A binder for this DUF1811 domain-containing protein from Bacillaceae faces a mixed surface. Aromatic and aliphatic side chains lie among charged ones, so covering the greasy parts also takes water away from polar groups, which then need new partners.

Target sequence: MEDGFSKKARLDKEWSELLYSQMSRDELLREVDRLRKEMEIRKDQGLWNAVAVLEQKINMALSYLHKDDNAIQIGQTYRVKGYPDRFRVSRLRGVMAWGTFENETEERAFPINLLSPWPR

The starting design, a helical minibinder of 65 residues: SDEDDELDDESYEILDELIKARGNVSPEQVRAIREAFREVMSRVDDPDEDSIIEIAFLAMTIILQ

Backbone model:
């Protein structure tokens, strides 16, 4: 239905001039707060595609905010938000973690904010 | 030397790795993601690896929603 021009207009609408990787800690905190408020508005409107995009932006921003504080270790297992299976991290690149779920053979990648320690 | 070619090669490697790890992406969607990625990359002067990852992730998120 929509082609290149319409997708470019959507991209321009969603693209921030500032990259989260280039933001200070204070800027990231303010951006997360703004995104959360906007997400609640879109939830009240029932605009679930917009909510999904905002949630991923928040996950990315939080990953940069906590990049130095997150102790993701290669070879260790984690819980990924929204997934029930164990996720074993195989490599890291920036704030993205690659790994495999115990029930899959293909590698997946997630922002580190989505990873939490697997319960003992 | 041509630094644009080196950055473009690394940039597409990062994007392609993320697309592969996402899975379930049709060839039409891959083309749309690559077009969106290229468009945003053209607006950023000399992006570092973190910036490239962020741009790739956003392009995928927007197109696949």
């Amino acid at each position: 239905m929509e082609d290149g021009f319409s997708k470019k207009a959507r991209l321009d609408k969603e693209w921030s001039e500032l990259l989260y990787s280039q933001m200070s800690r204070d800027e990231l905190l303010r951006e997360v707060d703004r995104l959360r408020k906007e997400m609640e508005i879109r939830k009240d409107q029932g605009l679930w595609n917009a909510v999904a995009v905002l949630e991923q932006k928040i996950n990315m921003a939080l990953s940069y905010l906590h990049k130095d504080d997150n102790a993701i270790q290669i070879g260790q297992t984690y819980r990924v938000k929204g997934y029930p299976d164990r996720f074993r991290v195989s490599r890291l690149r920036g704030v993205m973690a690659w790994g495999t779920f115990e029930n899959e053979t293909e590698e997946r990648a997630f922002p580190i904010n989505l990873l939490s320690p697997w319960p003992r | 030397s041509d630094e644009d070619d080196e950055l473009d090669d690394e940039s597409y490697e990062i994007l392609d790795e993320l697309i592969k790890a996402r899975g379930n992406v049709s060839p039409e969607q891959v083309r749309a993601i690559r077009e969106a990625f290229r468009e945003v990359m053209s607006r950023v002067d000399d992006p570092d690896e973190d910036s490239i990852i962020e741009i790739a992730f956003l392009a995928m998120t927007i197109i696949l929603q």

All structures and changes in binding here are predictions, not measurements. Each candidate is made from the best design so far, called the baseline, and compared with it.

## E10Q+E17A

Problem: In binder helix 1, E10 only grazes target R93, while E17 forms salt bridges with target R91 and R93 and rests on W98. What does E10Q+E17A do?

Solution: The candidate ranks far worse. Q10 still grazes R93, and A17 merely brushes target A109. Losing the salt bridges is the likely cause, though neither replacement is tested alone.

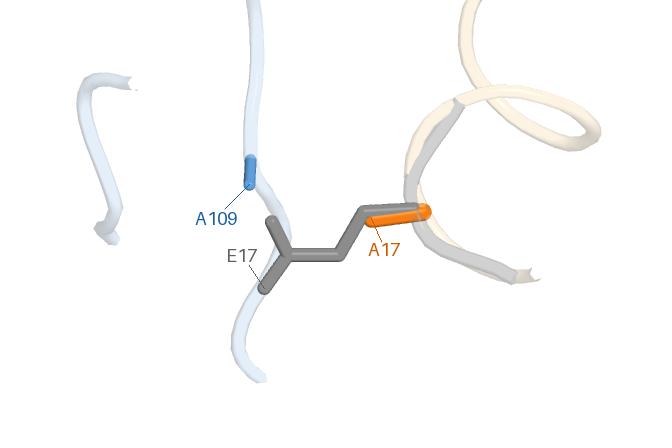
E17A near target A109, with the old binder laid onto the new pose, the old side chain gray, the new one orange and the target blue. In every panel, a dashed line is a polar contact in that particular model; the text goes by what most predictions agree on, which may be fewer bonds.

## A32G+E54K

Problem: A32 in helix 2 has no steady target contact. E54 in helix 3 lies against target L19 and Y20, hydrogen bonding to S21 and the backbone of Y20 and S21. How does A32G+E54K fare?

Solution: It comes out far behind in the prediction, with no reliable bound structure. Lysine presumably cannot replace glutamate as a hydrogen bond acceptor, and glycine may also loosen helix 2.

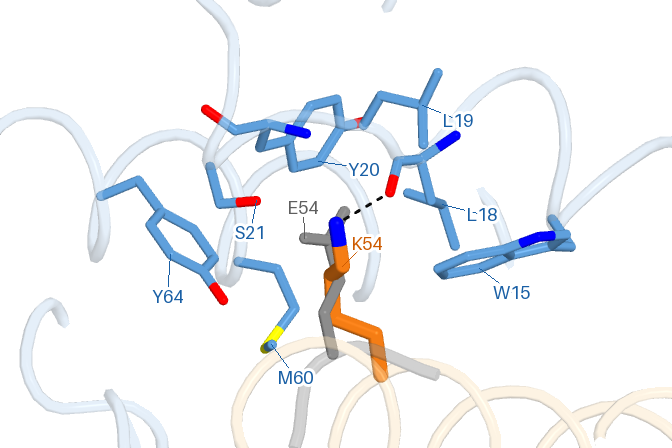
E54K beside target L19, Y20 and S21.

## R43E+I62H

Problem: R43 in helix 2 pairs with target D12. I62 in helix 3 touches target L11 and E14, its backbone bonding to R10. What follows from R43E+I62H?

Solution: The pair is predicted to diminish binding greatly. E43 puts a negative charge near D12, and H62 leans on target W15. Binder E39 loses its salt bridge to target K8, and V40 leaves target L11. Repulsion and disturbed packing may both contribute.

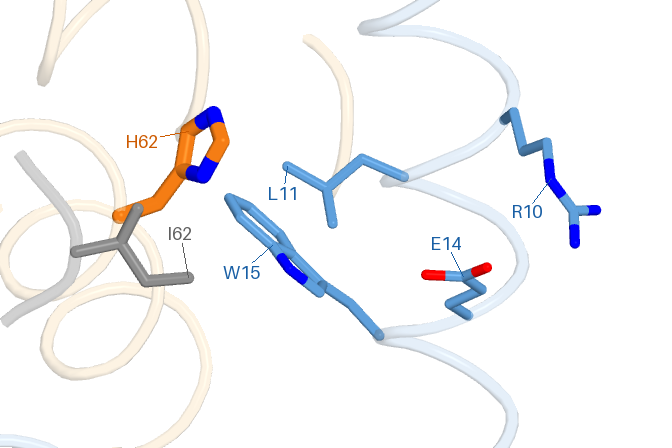
I62H among target R10, L11, E14 and W15.

## S51M

Problem: S51 in helix 3 lightly touches target L19, S21 and Q22. What happens with the longer side chain of S51M?

Solution: The candidate is a poorer predicted binder. M51 settles against L19 and Q22, and binder L58 reaches target E14, so the contacts do not explain the loss.

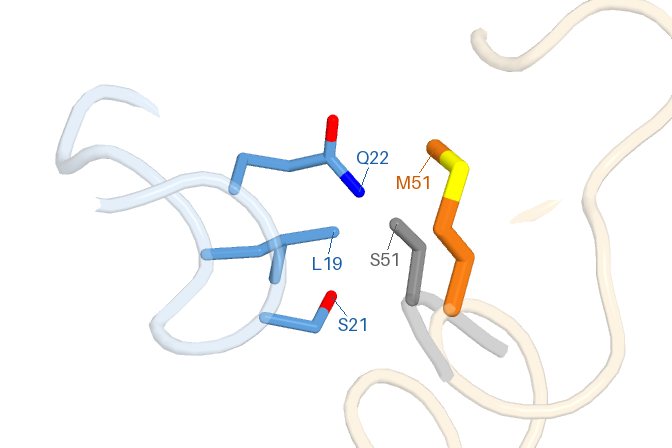
S51M near target L19, S21 and Q22.

## S51G

Problem: What if S51G removes that lightly touching serine side chain altogether?

Solution: It ranks about the same, and serine stays. G51 still skims target L19 and S21, suggesting that the side chain adds little in this baseline.

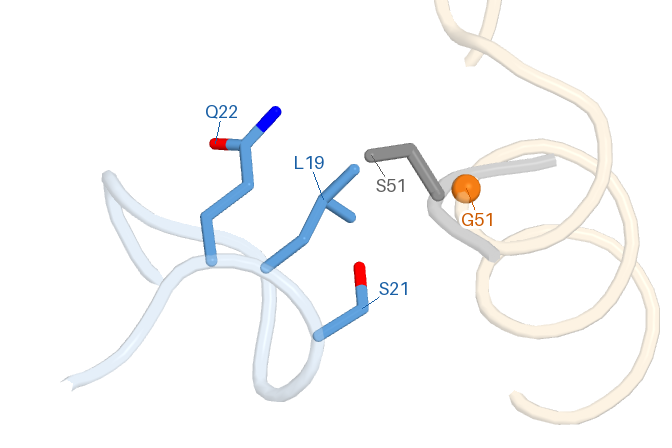
S51G near target L19, S21 and Q22.

## I53Q+Q65N

Problem: I53 in helix 3 rests on target R93, and the terminal Q65 on target V53. How does I53Q+Q65N compare?

Solution: It is predicted to bind better and becomes the baseline. Q53 keeps the R93 contact, hydrogen bonds to that residue's backbone and reaches target M96. N65 touches target A52 and bonds through its own backbone to target N49. The new hydrogen bonds plausibly outweigh some packing lost elsewhere, but neither replacement can claim the credit alone.

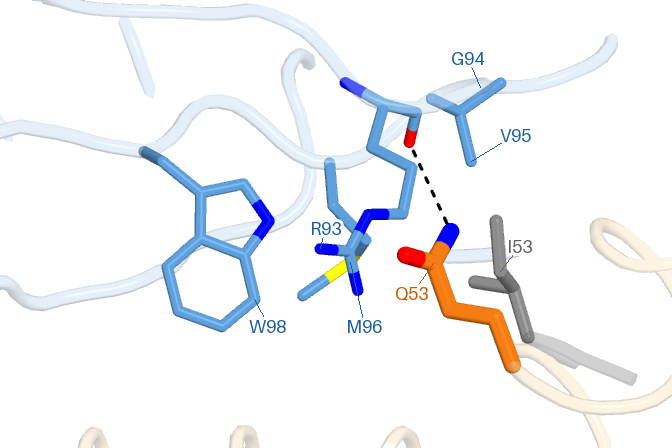
I53Q beside target R93, M96 and W98.

## E39Q+V40A

Problem: In helix 2, E39 touches target L11, and V40 touches target L11 and W15. What is the effect of E39Q+V40A?

Solution: The prediction is essentially level, so the baseline stands. Q39 only grazes target K8, and A40 grazes W15. New contacts, from binder V44 to target L19 and binder E54 to target M60, may compensate.

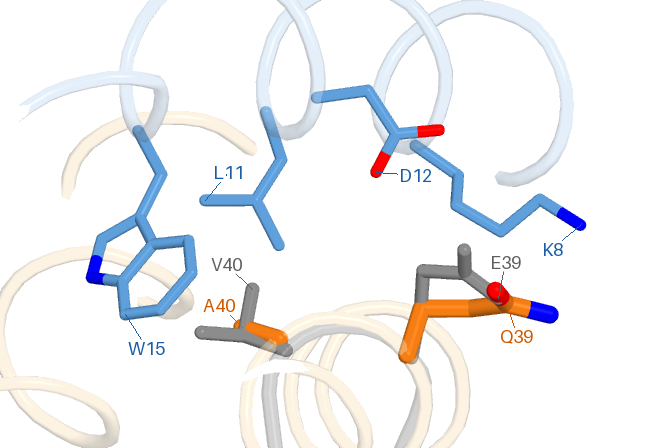
E39Q+V40A opposite target K8, L11, D12 and W15.

## L58F

Problem: L58 in helix 3 sits against target W15. Does the aromatic ring of L58F change anything?

Solution: The ranking hardly moves, and leucine remains. F58 keeps W15 and adds target E14, so either hydrophobic side chain seems to cover the tryptophan adequately.

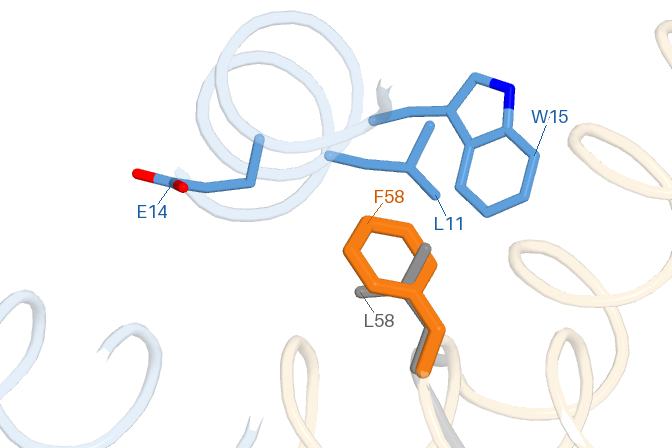
L58F with target L11, E14 and W15.

## T61I

Problem: T61 in helix 3 contacts target V53 and Q56. How does the larger, nonpolar T61I do?

Solution: It comes out about even and is not kept. I61 holds Q56 but not V53, so the extra bulk apparently finds nothing more to cover.

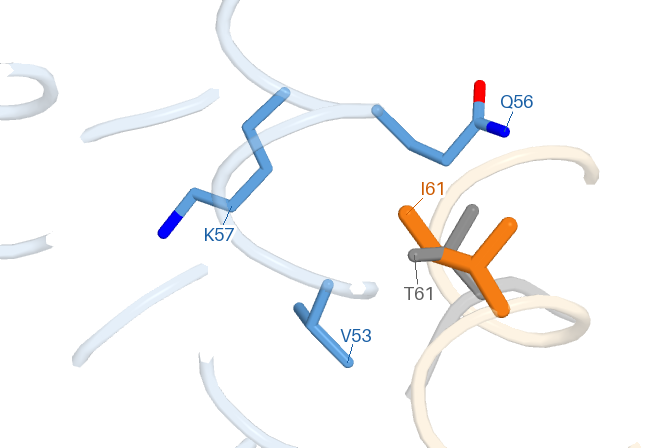
T61I near target V53, Q56 and K57.

## E39I

Problem: Binder E39 lies against target L11. What comes of placing a hydrophobic residue there with E39I?

Solution: Predicted binding is about unchanged, and E39 stays. I39 only brushes target L11 and D12. Binder E49 gains a salt bridge to target R93 while binder I62 loses its bond to target R10, shifts that may cancel.

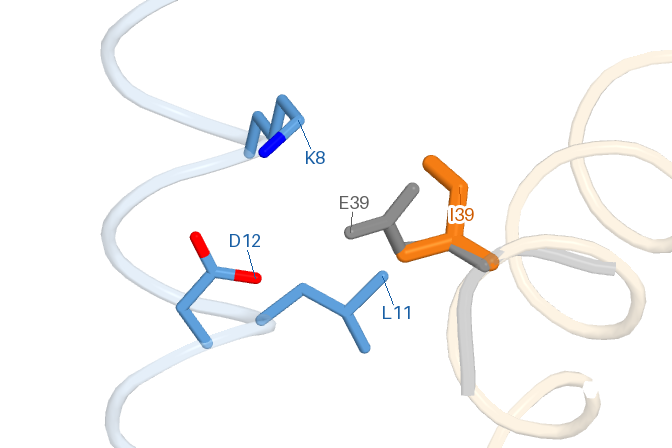
E39I facing target K8, L11 and D12.

## E54Y

Problem: Binder E54 hydrogen bonds to the target at Y20 and S21. What happens when E54Y swaps its carboxylate for a phenol?

Solution: The candidate is predicted to bind far worse. Y54 contacts target L19, Y20, M60 and Y64, but the glutamate's hydrogen bonds are gone. Broader packing apparently cannot make up for leaving the target backbone without a partner, which also fits the earlier lysine result.

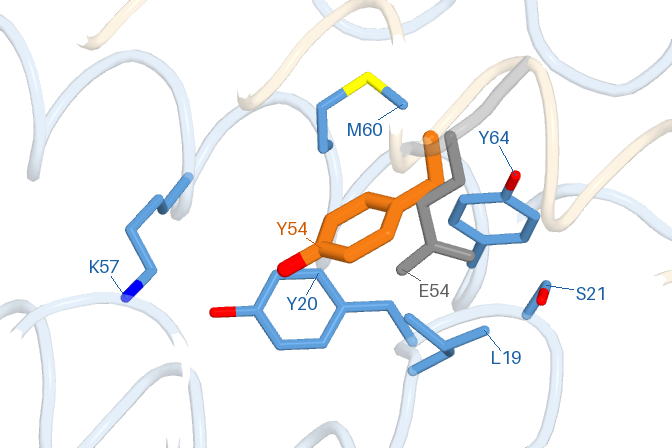
E54Y among target L19, Y20, S21, M60 and Y64.

## I62Y

Problem: Binder I62 now lies against target R10, L11 and E14, with a backbone hydrogen bond to R10. Where does I62Y land?

Solution: It comes out ahead in the prediction and is carried forward. Y62 keeps those neighbors, extends to target V53 and K57, and hydrogen bonds to E14 and K57. The ring probably supplies packing while its hydroxyl satisfies the charged groups. The gain comes despite losing the R10 bond and the salt bridge from binder R43 to target D12.

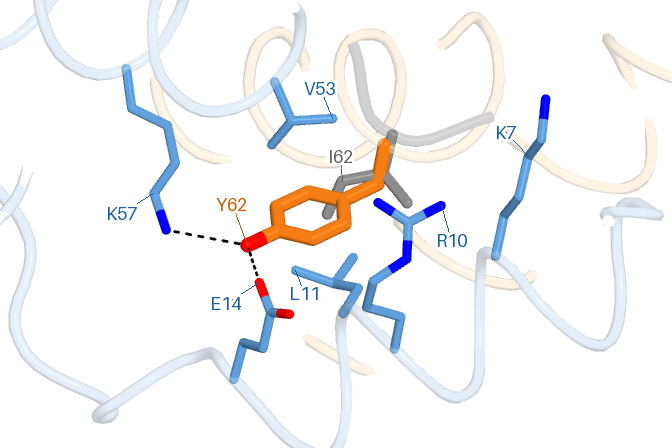
I62Y among target R10, L11, E14, V53 and K57.

## R22E

Problem: R22 in helix 1 just reaches target R108. Does reversing its charge with R22E matter?

Solution: The candidate ranks level with the baseline and is set aside. E22 finds no lasting partner, probably lying too far out to pair with R108.

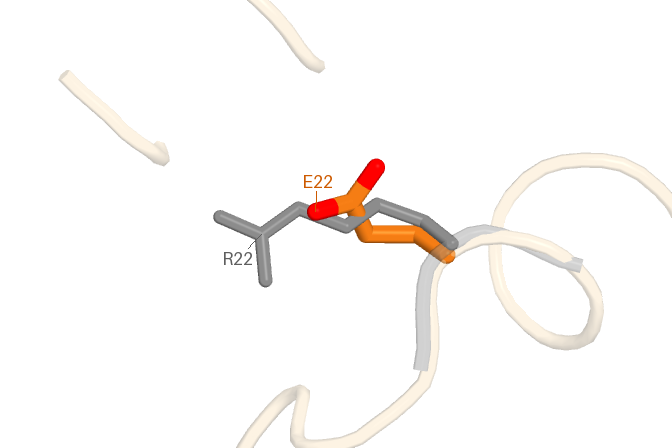
R22E, with no target residue close enough to draw.

## K20R

Problem: K20, also in helix 1, grazes target E106. What does K20R bring?

Solution: Predicted binding stays much the same, so lysine remains. Binder R20 makes no steady target contact, suggesting another peripheral position.

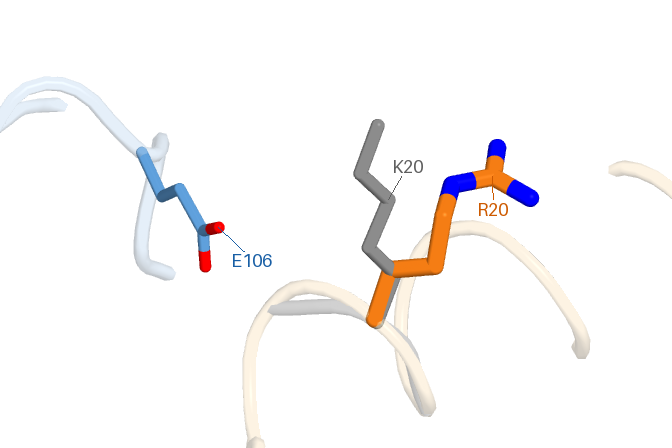
K20R with target E106.

## I55T+I63V

Problem: In helix 3, I55 rests on target L19, while I63 contacts target K7 and K8 and bonds through its backbone to K7. How does I55T+I63V rank?

Solution: It is a far poorer predicted binder. T55 only skims target W15 and L19, and V63 loses steady contact. Binder S51 also loses a hydrogen bond to target S21, and binder L58 leaves target L11. The smaller side chains may loosen the helix's fit, though their separate effects are unknown.

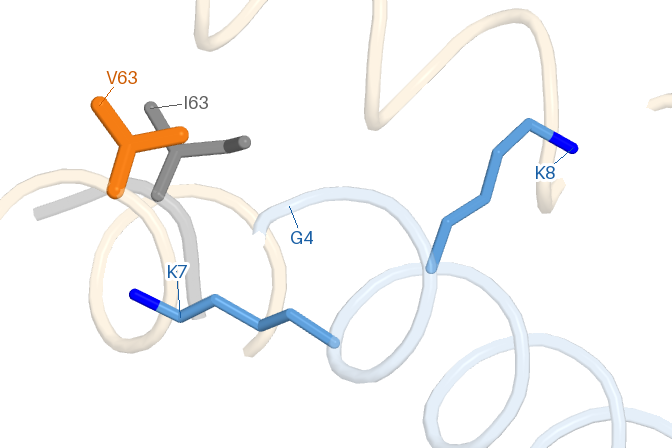
I63V near target G4, K7 and K8.

## T61V

Problem: Binder T61 still touches target V53 and Q56. What if T61V exchanges its hydroxyl for a methyl group?

Solution: The two designs rank about equally, and threonine stays. V61 keeps both contacts, and binder R43 pairs with target D12 again. As with isoleucine, the hydroxyl appears dispensable.

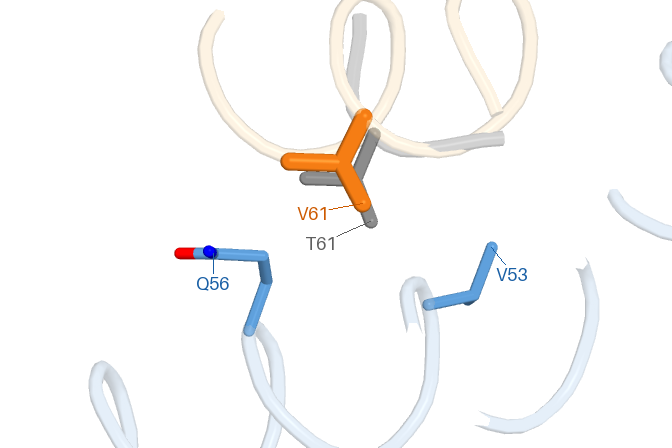
T61V beside target V53 and Q56.

## What this target wants

The best design carries I53Q+I62Y+Q65N. It ranks far better than the start, and its interface is modelled with confidence.

Final sequence: SDEDDELDDESYEILDELIKARGNVSPEQVRAIREAFREVMSRVDDPDEDSIQEIAFLAMTYILN

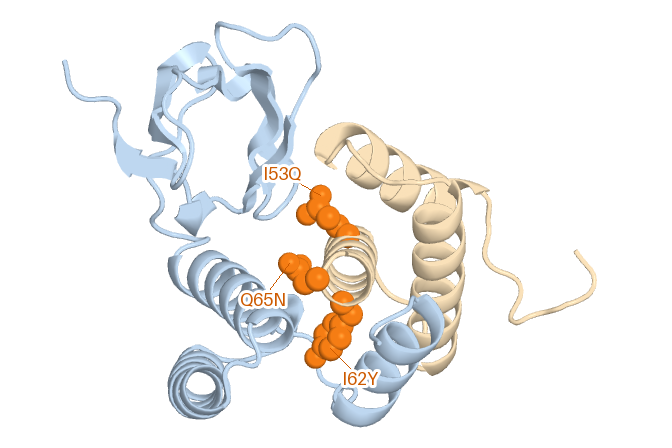
The final complex, with the target pale blue, the binder pale orange and side chains that differ from the start as orange spheres.

The predictions favor well-placed polar partners along a hydrophobic face, mostly on helix 3. The clearest cases are glutamate at binder position 54, bonding to the backbone of target Y20 and S21, and tyrosine at 62, bridging target E14 and K57. Paired replacements also point to an acid at 17 for target R91 and R93, and to Q53 together with N65.

For packing, they favor keeping the binder's I55 and I63 pair, with leucine or phenylalanine at 58 over target W15. Binder F57 covers target M60, M96 and P111 but is never varied. Binder positions 20, 22, 39, 40 and 61 tolerate the replacements tried.

The predictions argue against methionine at 51, against combining an acid at 43 with histidine at 62, and against trading the hydrogen bonds of E54 for a larger contact surface.